# An antibody Fv against ribonuclease P protein component 4

The target is ribonuclease P protein component 4 from the TACK group of archaea, a subunit of the enzyme that trims precursor tRNAs. Its site combines a largely charged helical face with a neighbouring patch of aromatic and aliphatic side chains.

Target sequence: MRSAVATVARERIDLLLNQAEEVLPKSRELSKRYVGLARKISKRTKVRIPREKKHYLCKKCGQPLLGKNARIRLRSPNSRIIISCLACGAIRRYPYRKRV

Starting heavy and light variable domains: VH: DVQLQESGPSLVKPSQTLSLTCSVTGDSNYTNDWSWIRKFPGNRLEYMGYVSLPGETYYNPSLKSRISITRDTSKNQYYLDLNSVTTEDTATYYCANYRLSYWGQGTLVTVSA VL: DIVLTQSPATLSVTPGNSVSLSCRASQSVSNKLHWYQQKSHESPRLLIKFATLQASGIPSRFSGSGSGTDFTLSINSVETEDFGMYFCQQSNSRPFTFGGGTKLEIK

Predicted complex (target, then binder):
Amino acid sequence: MRSAVATVARERIDLLLNQAEEVLPKSRELSKRYVGLARKISKRTKVRIPREKKHYLCKKCGQPLLGKNARIRLRSPNSRIIISCLACGAIRRYPYRKRV
Amino acid sequence: DVQLQESGPSLVKPSQTLSLTCSVTGDSNYTNDWSWIRKFPGNRLEYMGYVSLPGETYYNPSLKSRISITRDTSKNQYYLDLNSVTTEDTATYYCANYRLSYWGQGTLVTVSA
Amino acid sequence: DIVLTQSPATLSVTPGNSVSLSCRASQSVSNKLHWYQQKSHESPRLLIKFATLQASGIPSRFSGSGSGTDFTLSINSVETEDFGMYFCQQSNSRPFTFGGGTKLEIK
């Protein structure tokens, strides 16, 4: 019973996050609503959003960091990838690696 | 619009390393994880692995130690290296996004003496 | 590894008729089962995601059903452009795996 609830919650979270990405070019507001719903389900059911998917959501406003919704630039001195959310201006930084 | 293009040699000798490049163009695709998939003769598809934006990787255990997937984000290019190939590695190789909703055209690689 | 068994291996159909393609998983994949079409010399095209959701730009005659271990792709009036290979793919457990495919050919 407990695993069945967690299973349904995971399915709904994954589906909502996928739909948020799909609808983003058409509607930023609908995309944000889908992420918001996924987060509500996650909080209510204690089912975590997968870590690999968290890297691609804006921490501040929840928008997917895809397409024209994000600006990516590289900072050579620090070897960093800078991702700016164009909906709210939040910034996320990653290590930059070149192919060996 | 996202476009993916595989490139690399079409013929590789046994025991050598197969090296392919995926070049990605179009809208803000820098934030995707990128996957490699291959299709063997006889229509069998195999998921090979992915590389994430930070450079984190996943490799199919069937390819363990032979496979390396890397990226150069400044060029928006993604690379597959498959070591110690045999004729059984002959396949059409595709790159694709994380959700496997955008695929390259595929490149046939033949492993033959 | 999760094995996806597709049946039938080949399906011959007259355009205008409806067909169903089966995919059975060796263990539950919840709703994380996706369907692809691949025509000769083309790359795979995503048709249905998460068992039941049409991908962007896919005609409404394509629909999916099922959950857990048994999944069906339905084509509600086959058109001549629909022939080719159809694959299911699961993303529930790593490694992700594909079914062996169903060849849809026009009778």
């Amino acid at each position: 019973m407990r695993s069945a609830v967690a299973t349904v919650a995971r399915e709904r979270i994954d589906l909502l996050l996928n739909q948020a990405e799909e609808v983003l070019p058409k509607s930023r507001e609908l995309s944000k609503r889908y992420v918001g719903l996924a987060r509500k389900i996650s909080k209510r059911t204690k089912v975590r959003i997968p870590r690999e998917k968290k890297h691609y959501l804006c921490k501040k406003c929840g928008q997917p960091l895809l397409g024209k919704n994000a600006r990516i630039r590289l900072r050579s001195p620090n070897s960093r990838i800078i991702i700016s959310c164009l909906a709210c201006g939040a910034i996320r930084r990653y290590p930059y690696r070149k192919r060996v | 619009d996202v476009q993916l293009q595989e490139s690399g040699p079409s013929l590789v000798k046994p025991s050598q390393t197969l090296s392919l490049t995926c070049s990605v163009t179009g809208d803000s695709n820098y934030t995707n994880d990128w996957s490699w998939i291959r299709k063997f003769p006889g229509n069998r598809l195999e998921y090979m692995g992915y590389v994430s934006l930070p450079g984190e990787t996943y490799y199919n255990p069937s390819l363990k130690s032979r496979i390396s997937i890397t990226r150069d984000t400044s060029k928006n290019q993604y690379y597959l290296d498959l070591n110690s190939v045999t004729t059984e590695d002959t396949a059409t190789y595709y790159c694709a996004n994380y959700r496997l909703s955008y695929w390259g055209q595929g490149t046939l690689v033949t492993v033959s003496a | 590894d999760i094995v996806l068994t597709q049946s039938p291996a080949t399906l011959s159909v007259t355009p205008g008729n409806s067909v169903s393609l089966s995919c059975r998983a060796s263990q539950s994949v919840s709703n994380k089962l996706h369907w692809y079409q691949q025509k000769s010399h083309e790359s795979p095209r995503l048709l249905i995601k998460f068992a039941t959701l049409q991908a962007s730009g896919i005609p409404s005659r394509f629909s999916g059903s099922g959950s857990g271990t048994d999944f069906t792709l339905s084509i509600n009036s086959v058109e001549t452009e629909d022939f080719g290979m159809y694959f299911c793919q699961q993303s529930n457990s790593r490694p992700f795996t594909f079914g062996g495919g169903t060849k849809l050919e026009i009778k």

Numbering is sequential along each chain, not by an antibody scheme. Initially, the light chain lies along the target helix bearing E11, D14, L15 and N18, while heavy-chain loops meet target Y56, I72, I81 and Y94. All structures and binding changes here are computed, not measured. Each mutant is built on, and compared with, the template, meaning the best design so far.

## Heavy D33E and S52Y, light N31L

The first mutant changes heavy D to E at position 33, heavy S to Y at 52, and light N to L at 31. Heavy D33 hydrogen-bonds to target Y56, which heavy S52 only grazes, and light N31 rests against target E11.

Together, the mutations make the Fv a poorer predicted binder. No reliable pose emerges to show which is responsible, and the template stands.

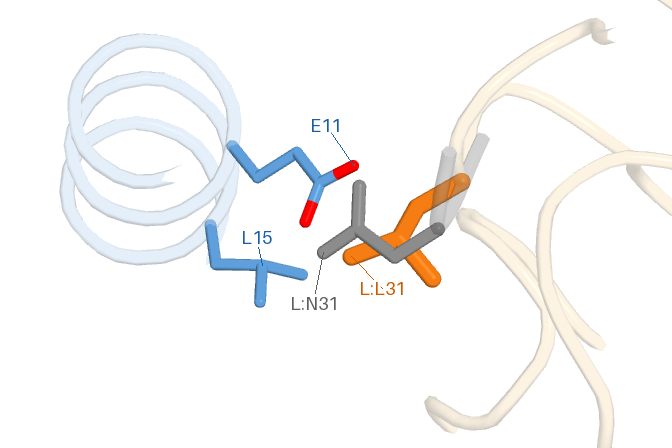
Light N31L beside target E11 and L15, with the old side chain in gray, the new one in orange and target residues in blue. Throughout, dashed lines are the polar contacts of just the one model drawn; the description keeps to bonds found in a majority of the models.

## Heavy S28L

Heavy S28, which brushes target G67, becomes L.

One would expect this mutant to bind about as tightly as the template. The leucine finds no lasting partner, although heavy E56 gains a salt bridge with target R51 elsewhere. The mutation is dropped.

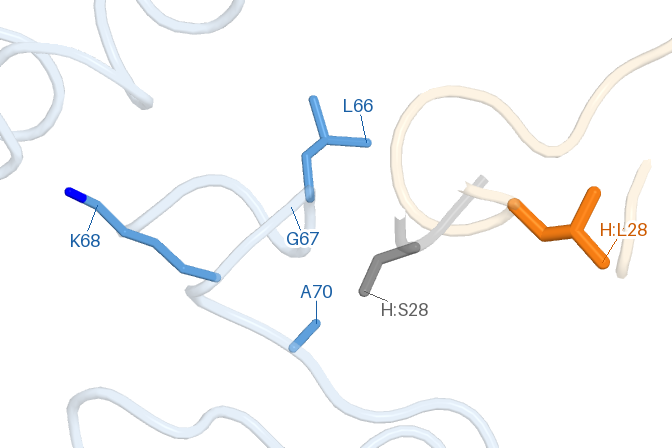
Heavy S28L with target L66, G67, K68 and A70.

## Light K32Y

Light K32, salt-bridged to target D14, becomes Y.

The modelled mutant is seemingly a stronger binder, and it becomes the template. The tyrosine packs along target R10, E11 and D14, hydrogen-bonding to D14 and to the side chain and backbone of R10. Light N92 also bonds to R10, and heavy E56 pairs with target R51. A neutral ring with a hydroxyl probably suits this mixed-charge surface because it can engage acid and base alike.

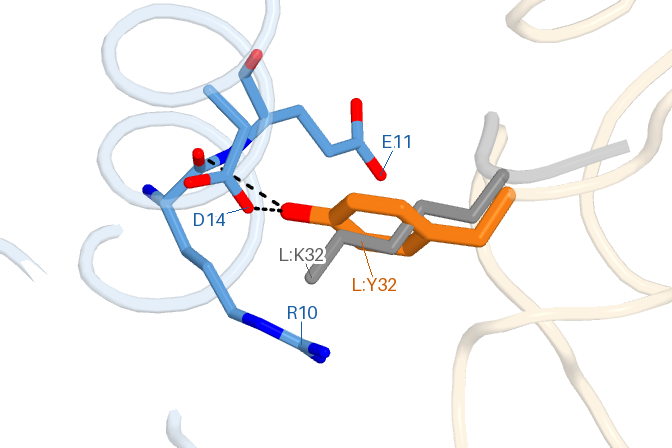
Light K32Y with target R10, E11 and D14.

## Heavy L53F

Heavy L53 changes to F. The leucine packs against target Y56 and I81, and its backbone hydrogen-bonds to Y56.

The mutation lowers predicted binding and is discarded. The ring touches target H55, I81 and Y94 but leaves Y56. Heavy D33 also stops packing on Y56, and heavy T31 loses its bond to the target L65 backbone. The extra bulk seems to unsettle the neighbouring contacts.

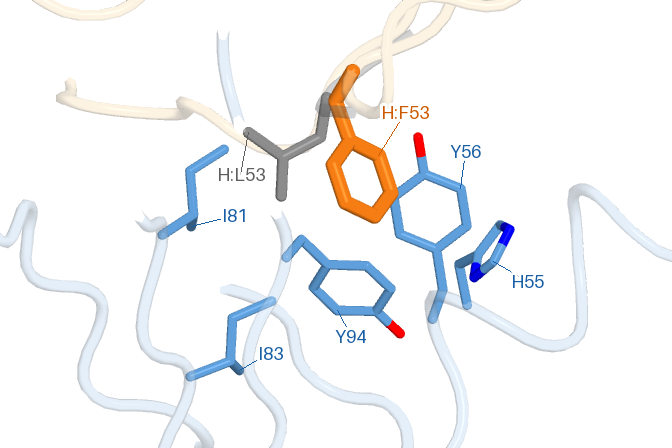
Heavy L53F with target H55, Y56, I81, I83 and Y94.

## Light Y32E

Light Y32, lying across target R10, E11 and D14, becomes E.

One would expect much weaker binding, so the tyrosine stays. The complex has no dependable pose, but losing the ring while placing a carboxylate near target E11 and D14 is a plausible cause.

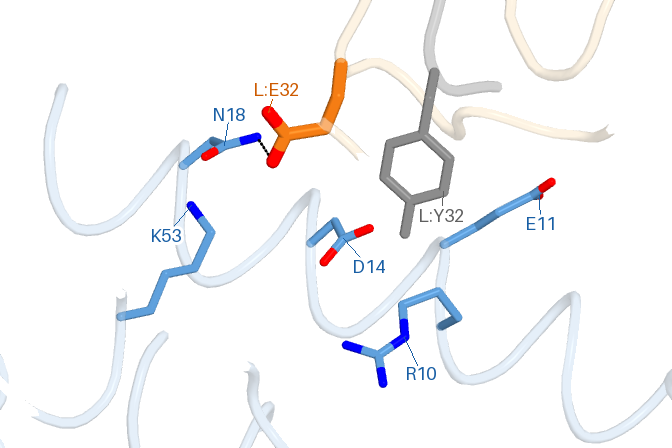
Light Y32E with target R10, E11, D14, N18 and K53.

## Heavy S28V

Heavy S28, which has no stable target contact in this template, becomes V.

The modelled mutant is seemingly no different as a binder and is not kept. Like leucine before it, valine stays clear of the target.

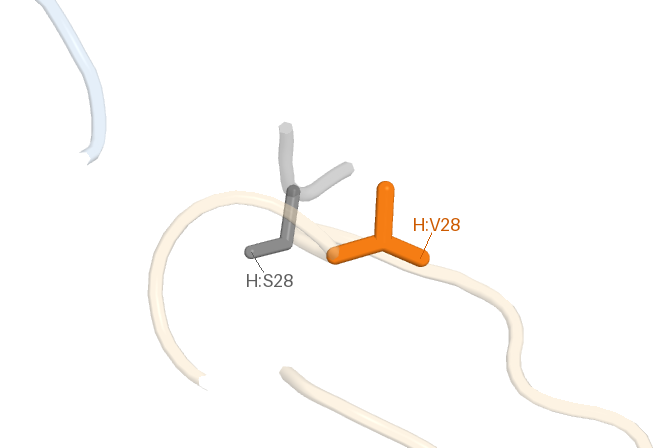
Heavy S28V, with no target residue near enough to draw.

## Heavy P54W

This mutation is P to W at heavy position 54, where proline packs against target H55 and Y94.

The result is an equivalent predicted binder, and the template is unchanged. The indole keeps both partners and adds target Y56 and I83, so broader contact alone does not ensure a gain.

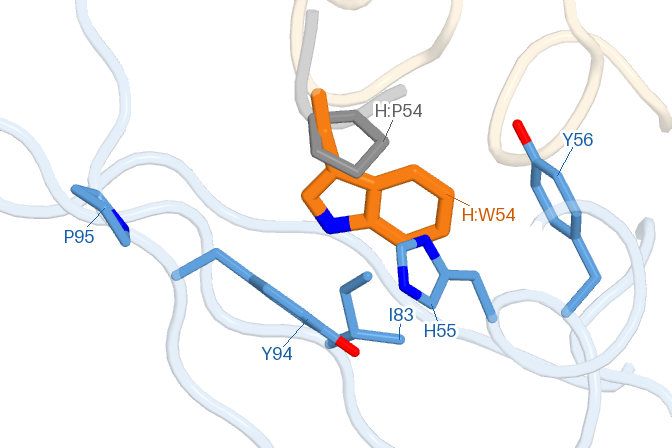
Heavy P54W with target H55, Y56, I83, Y94 and P95.

## Light K49R

Light framework residue K49 becomes R. The lysine hydrogen-bonds to target N18 and Q19 and forms a salt bridge with E22.

One would expect binding as tight as before, and the lysine stays. Arginine holds N18 but gives up Q19 and E22. Small gains nearby, including a bond from heavy R99 to target N18, may compensate.

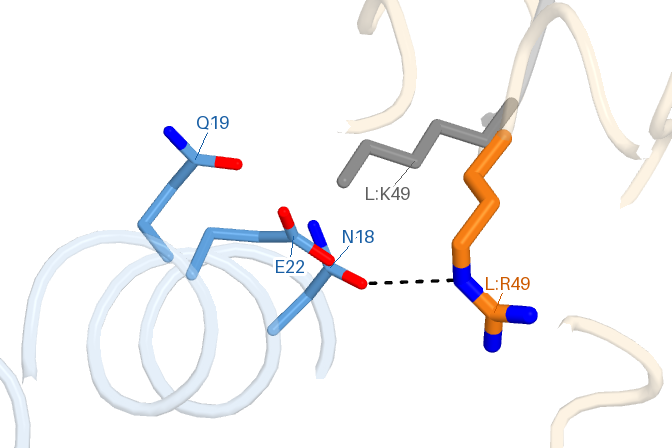
Light K49R with target N18, Q19 and E22.

## Heavy T31F, N32Y and P54W, light N31I

The heavy chain takes T to F at position 31, N to Y at 32 and P to W at 54, and the light chain N to I at 31. Heavy T31 packs on target Y56, L65 and I72 and bonds to the L65 backbone, while heavy N32 hardly reaches Y56. Heavy P54 touches target H55 and Y94, and light N31 touches E11.

The modelled mutant appears a much stronger binder, and all four mutations enter the template. Heavy F31 makes no steady contact. Instead, heavy Y32 takes over the L65 backbone bond and packs against target Y56, L66 and I72. Heavy W54 adds target Y56, and light I31 adds L15. Better coverage of nonpolar surface is a likely explanation, although no single mutation can be credited.

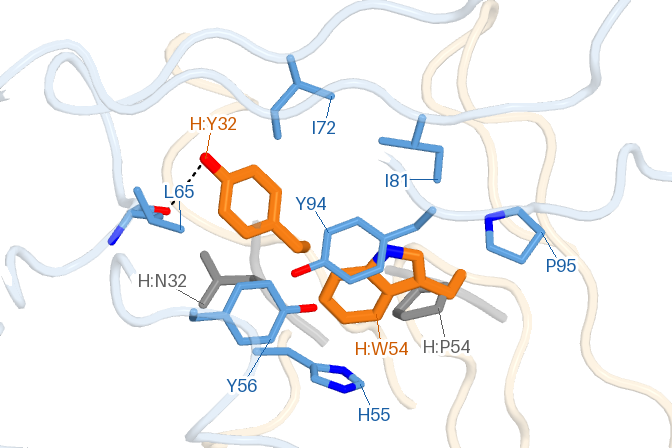
Heavy P54W and N32Y with target H55, Y56, L65, I72, I81, Y94 and P95.

## Light A55V

Light A55, with no persistent target contact, becomes V.

The mutation leaves predicted binding about level and is dropped. Valine does not engage the target either, and the loss of a salt bridge between heavy D81 and target R99 carries no evident cost.

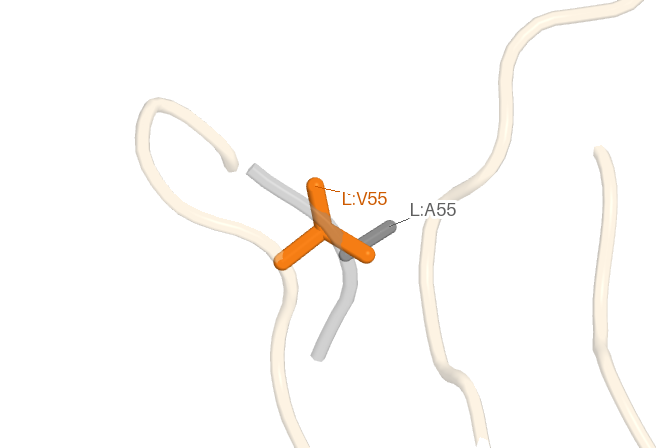
Light A55V, with no target residue within drawing range.

## Heavy S28V on the current template

S to V at heavy position 28 recurs, with the serine still out of contact.

One would expect this mutant to bind just as tightly as the template. Valine again finds no partner, and the serine stays.

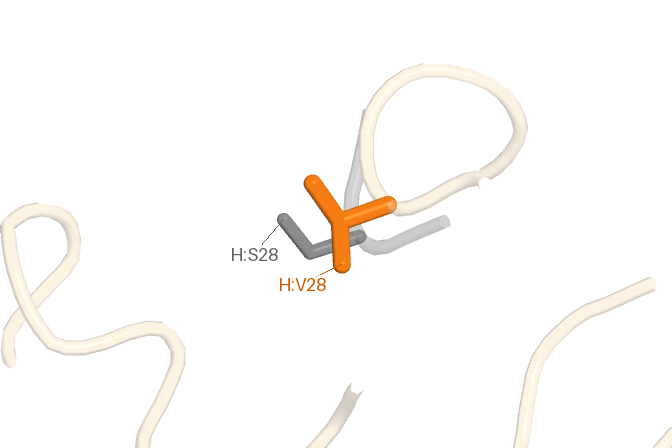
Heavy S28V, with no target residue close enough to show.

## Heavy W54P

Heavy W54, packed against target H55, Y56 and Y94, reverts to P.

The modelled mutant seems no different as a binder, and tryptophan is retained. Proline still touches H55 and Y94. The exchange is neutral in both directions, which suggests that the earlier four-mutation gain depends on the other changes.

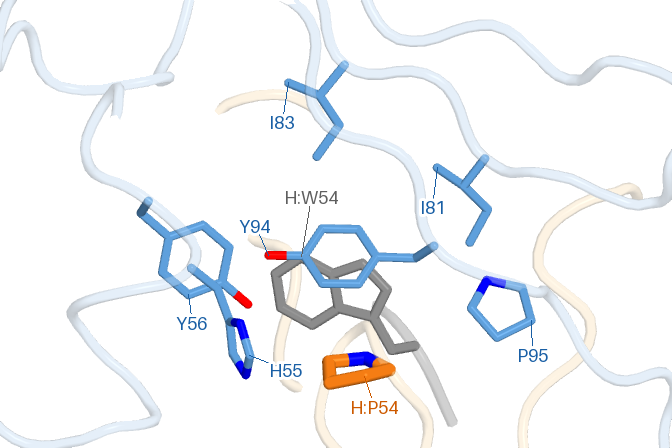
Heavy W54P with target H55, Y56, I81, I83, Y94 and P95.

## Heavy Y32G, light I31N and Y32R

This mutant changes heavy Y to G at position 32, light I to N at 31, and light Y to R at 32. Heavy Y32 contacts target Y56, L65, L66 and I72. Light I31 covers target E11 and L15, and light Y32 holds R10 and D14.

The combination makes a far poorer predicted binder and is discarded. Glycine scarcely reaches Y56, and asparagine keeps E11 but loses L15. Arginine pairs with D14 while sitting close to the like charge of R10. Lost packing on both parts of the site probably matters, though the shares cannot be separated.

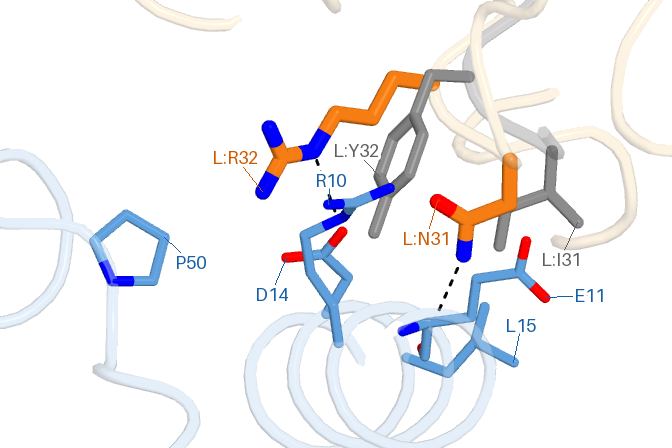
Light Y32R and I31N with target R10, E11, D14, L15 and P50.

## Heavy S28V, S52F and R99K

The heavy chain takes S to V at position 28, S to F at 52, and R to K at 99. Neither serine has a steady target contact, while the arginine forms a salt bridge with target E21.

One would expect tighter binding, and this mutant becomes the template. Heavy F52 packs against target E52, as heavy Y98 now does too. Heavy K99 keeps the E21 bridge despite lying near target K53, and heavy V28 remains unengaged. Since valine alone is neutral, the gain probably comes from the added packing, the lysine, or both.

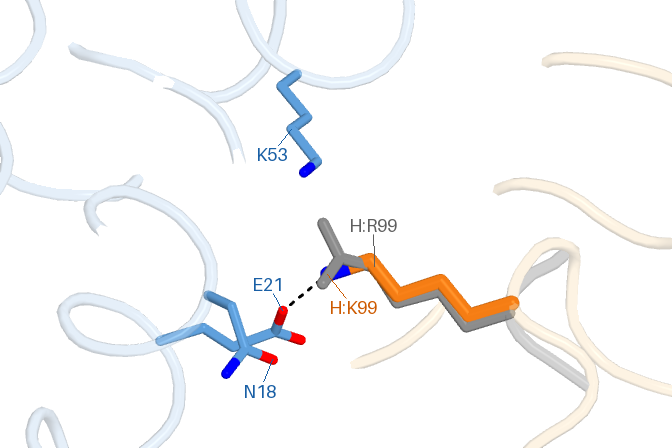
Heavy R99K with target N18, E21 and K53.

## Heavy Y30F and Y32F, light Y32K and N92H

Heavy positions 30 and 32 both change from Y to F, alongside light Y to K at 32 and N to H at 92. Heavy Y30 rests on target L66 and G67, and heavy Y32 bonds to the L65 backbone amid Y56, L66 and I72. Light Y32 holds target R10 and D14, and light N92 bonds to R10.

The modelled mutant is seemingly a weaker binder and is not kept. Both phenylalanines lose L66, and heavy F32, lacking a hydroxyl, loses the L65 bond. Light K32 offers only a salt bridge to D14, and light H92 disengages. The lost hydrogen bonds may contribute, but none is tested alone.

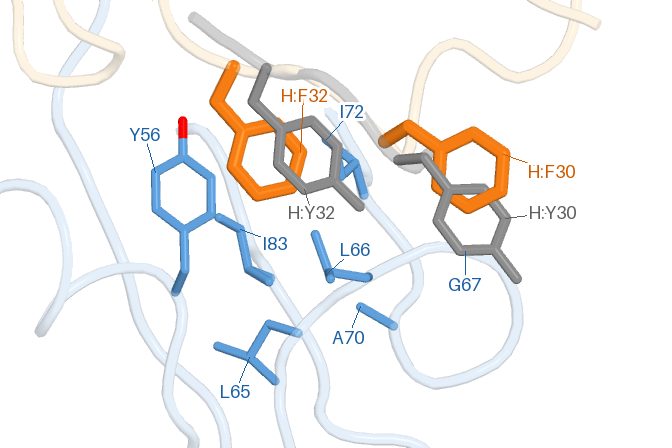
Heavy Y32F and Y30F with target Y56, L65, L66, G67, A70, I72 and I83.

## Heavy N29P and L53W, light Y32A and N92D

The mutations are heavy N to P at position 29 and L to W at 53, with light Y to A at 32 and N to D at 92. Heavy N29 shares a backbone hydrogen bond with target G67, and heavy L53 packs among Y56, I81 and I83. Light Y32 and N92 both bond to target R10, with Y32 also holding D14.

These make the Fv a much poorer predicted binder, and the template stands. The pose shifts: heavy P29 and light A32 lose contact, heavy W53 reaches target H55 and Y94, and light D92 pairs with target R2. Heavy Y32 leaves Y56 and I72. Proline's missing amide hydrogen, tryptophan's bulk and the deleted light-chain ring could each play a part.

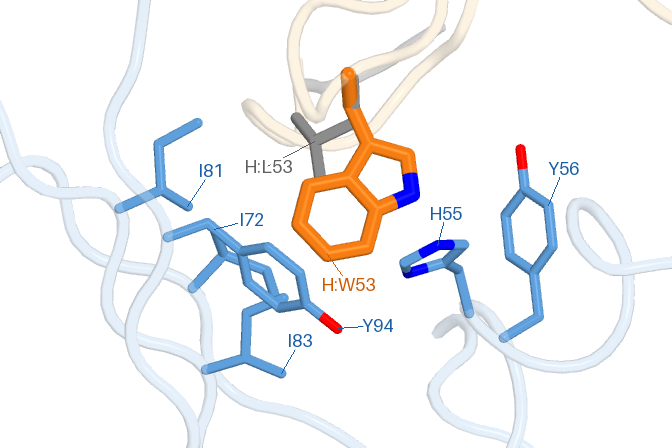
Heavy L53W with target H55, Y56, I72, I81, I83 and Y94.

## Light S30E

Light S30, hydrogen-bonded to target E11, becomes E.

One would expect essentially unchanged binding, and the serine stays. Glutamate forms salt bridges with target R2 and R10 and packs on T7, but repulsion from E11 may cancel the benefit.

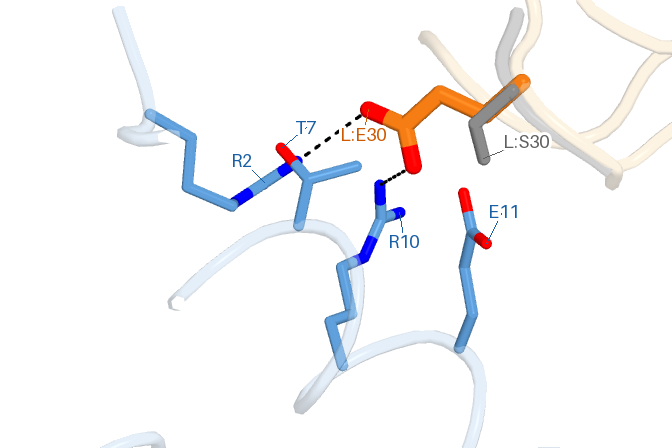
Light S30E with target R2, T7, R10 and E11.

## Heavy Y30S

Heavy Y30, packed against target L66 and G67, becomes S.

The modelled mutant appears an equivalent binder and is not adopted. Serine only skims L66, and heavy L53 and W54 lose their packing on target Y56. The contacts do not explain why this costs so little.

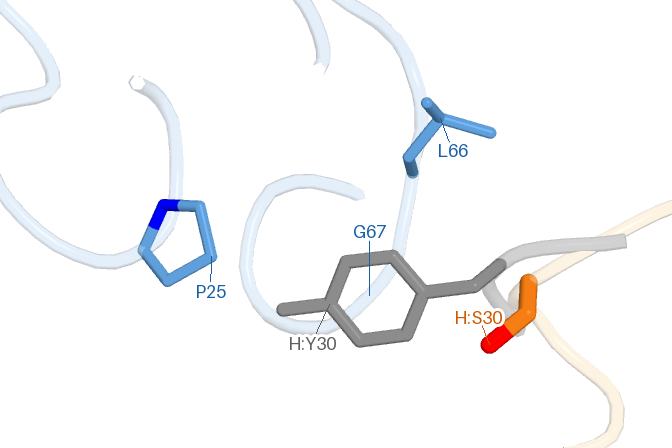
Heavy Y30S with target P25, L66 and G67.

## The resulting design

The best design carries heavy S28V, T31F, N32Y, S52F, P54W and R99K, with light N31I and K32Y. It is predicted to bind far better than the starting Fv, through a confidently modelled interface.

Final sequences: VH: DVQLQESGPSLVKPSQTLSLTCSVTGDVNYFYDWSWIRKFPGNRLEYMGYVFLWGETYYNPSLKSRISITRDTSKNQYYLDLNSVTTEDTATYYCANYKLSYWGQGTLVTVSA VL: DIVLTQSPATLSVTPGNSVSLSCRASQSVSIYLHWYQQKSHESPRLLIKFATLQASGIPSRFSGSGSGTDFTLSINSVETEDFGMYFCQQSNSRPFTFGGGTKLEIK

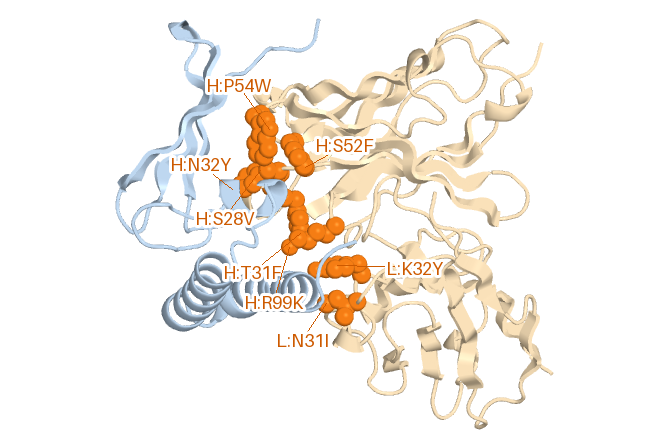
The final complex, with the target pale blue, the binder pale orange and side chains that differ from the start as orange spheres.

## What the target asks of a binder

The predictions favor a tyrosine on each part of the site. Light Y32, the only improvement isolated by a single mutation, packs and hydrogen-bonds across target R10 and D14. Heavy Y32 covers target Y56, L66 and I72 while bonding to the L65 backbone, though its support comes from combined mutants.

Around these, the favored design places leucine at heavy 53 against target Y56, I81 and I83, with heavy D33 bonding to Y56. Isoleucine at light 31 covers target L15, phenylalanine at heavy 52 meets E52, and lysine at heavy 99 pairs with E21. Heavy 28, 30 and 54 and light 30, 49 and 55 tolerate the substitutions tried.

The predictions argue against an aromatic ring at heavy 53 and against charged or very small residues at light 32, above all glutamate beside the target's acids. They favor side chains that combine packing with hydrogen bonding, and give little reward for extra bulk or salt bridges alone.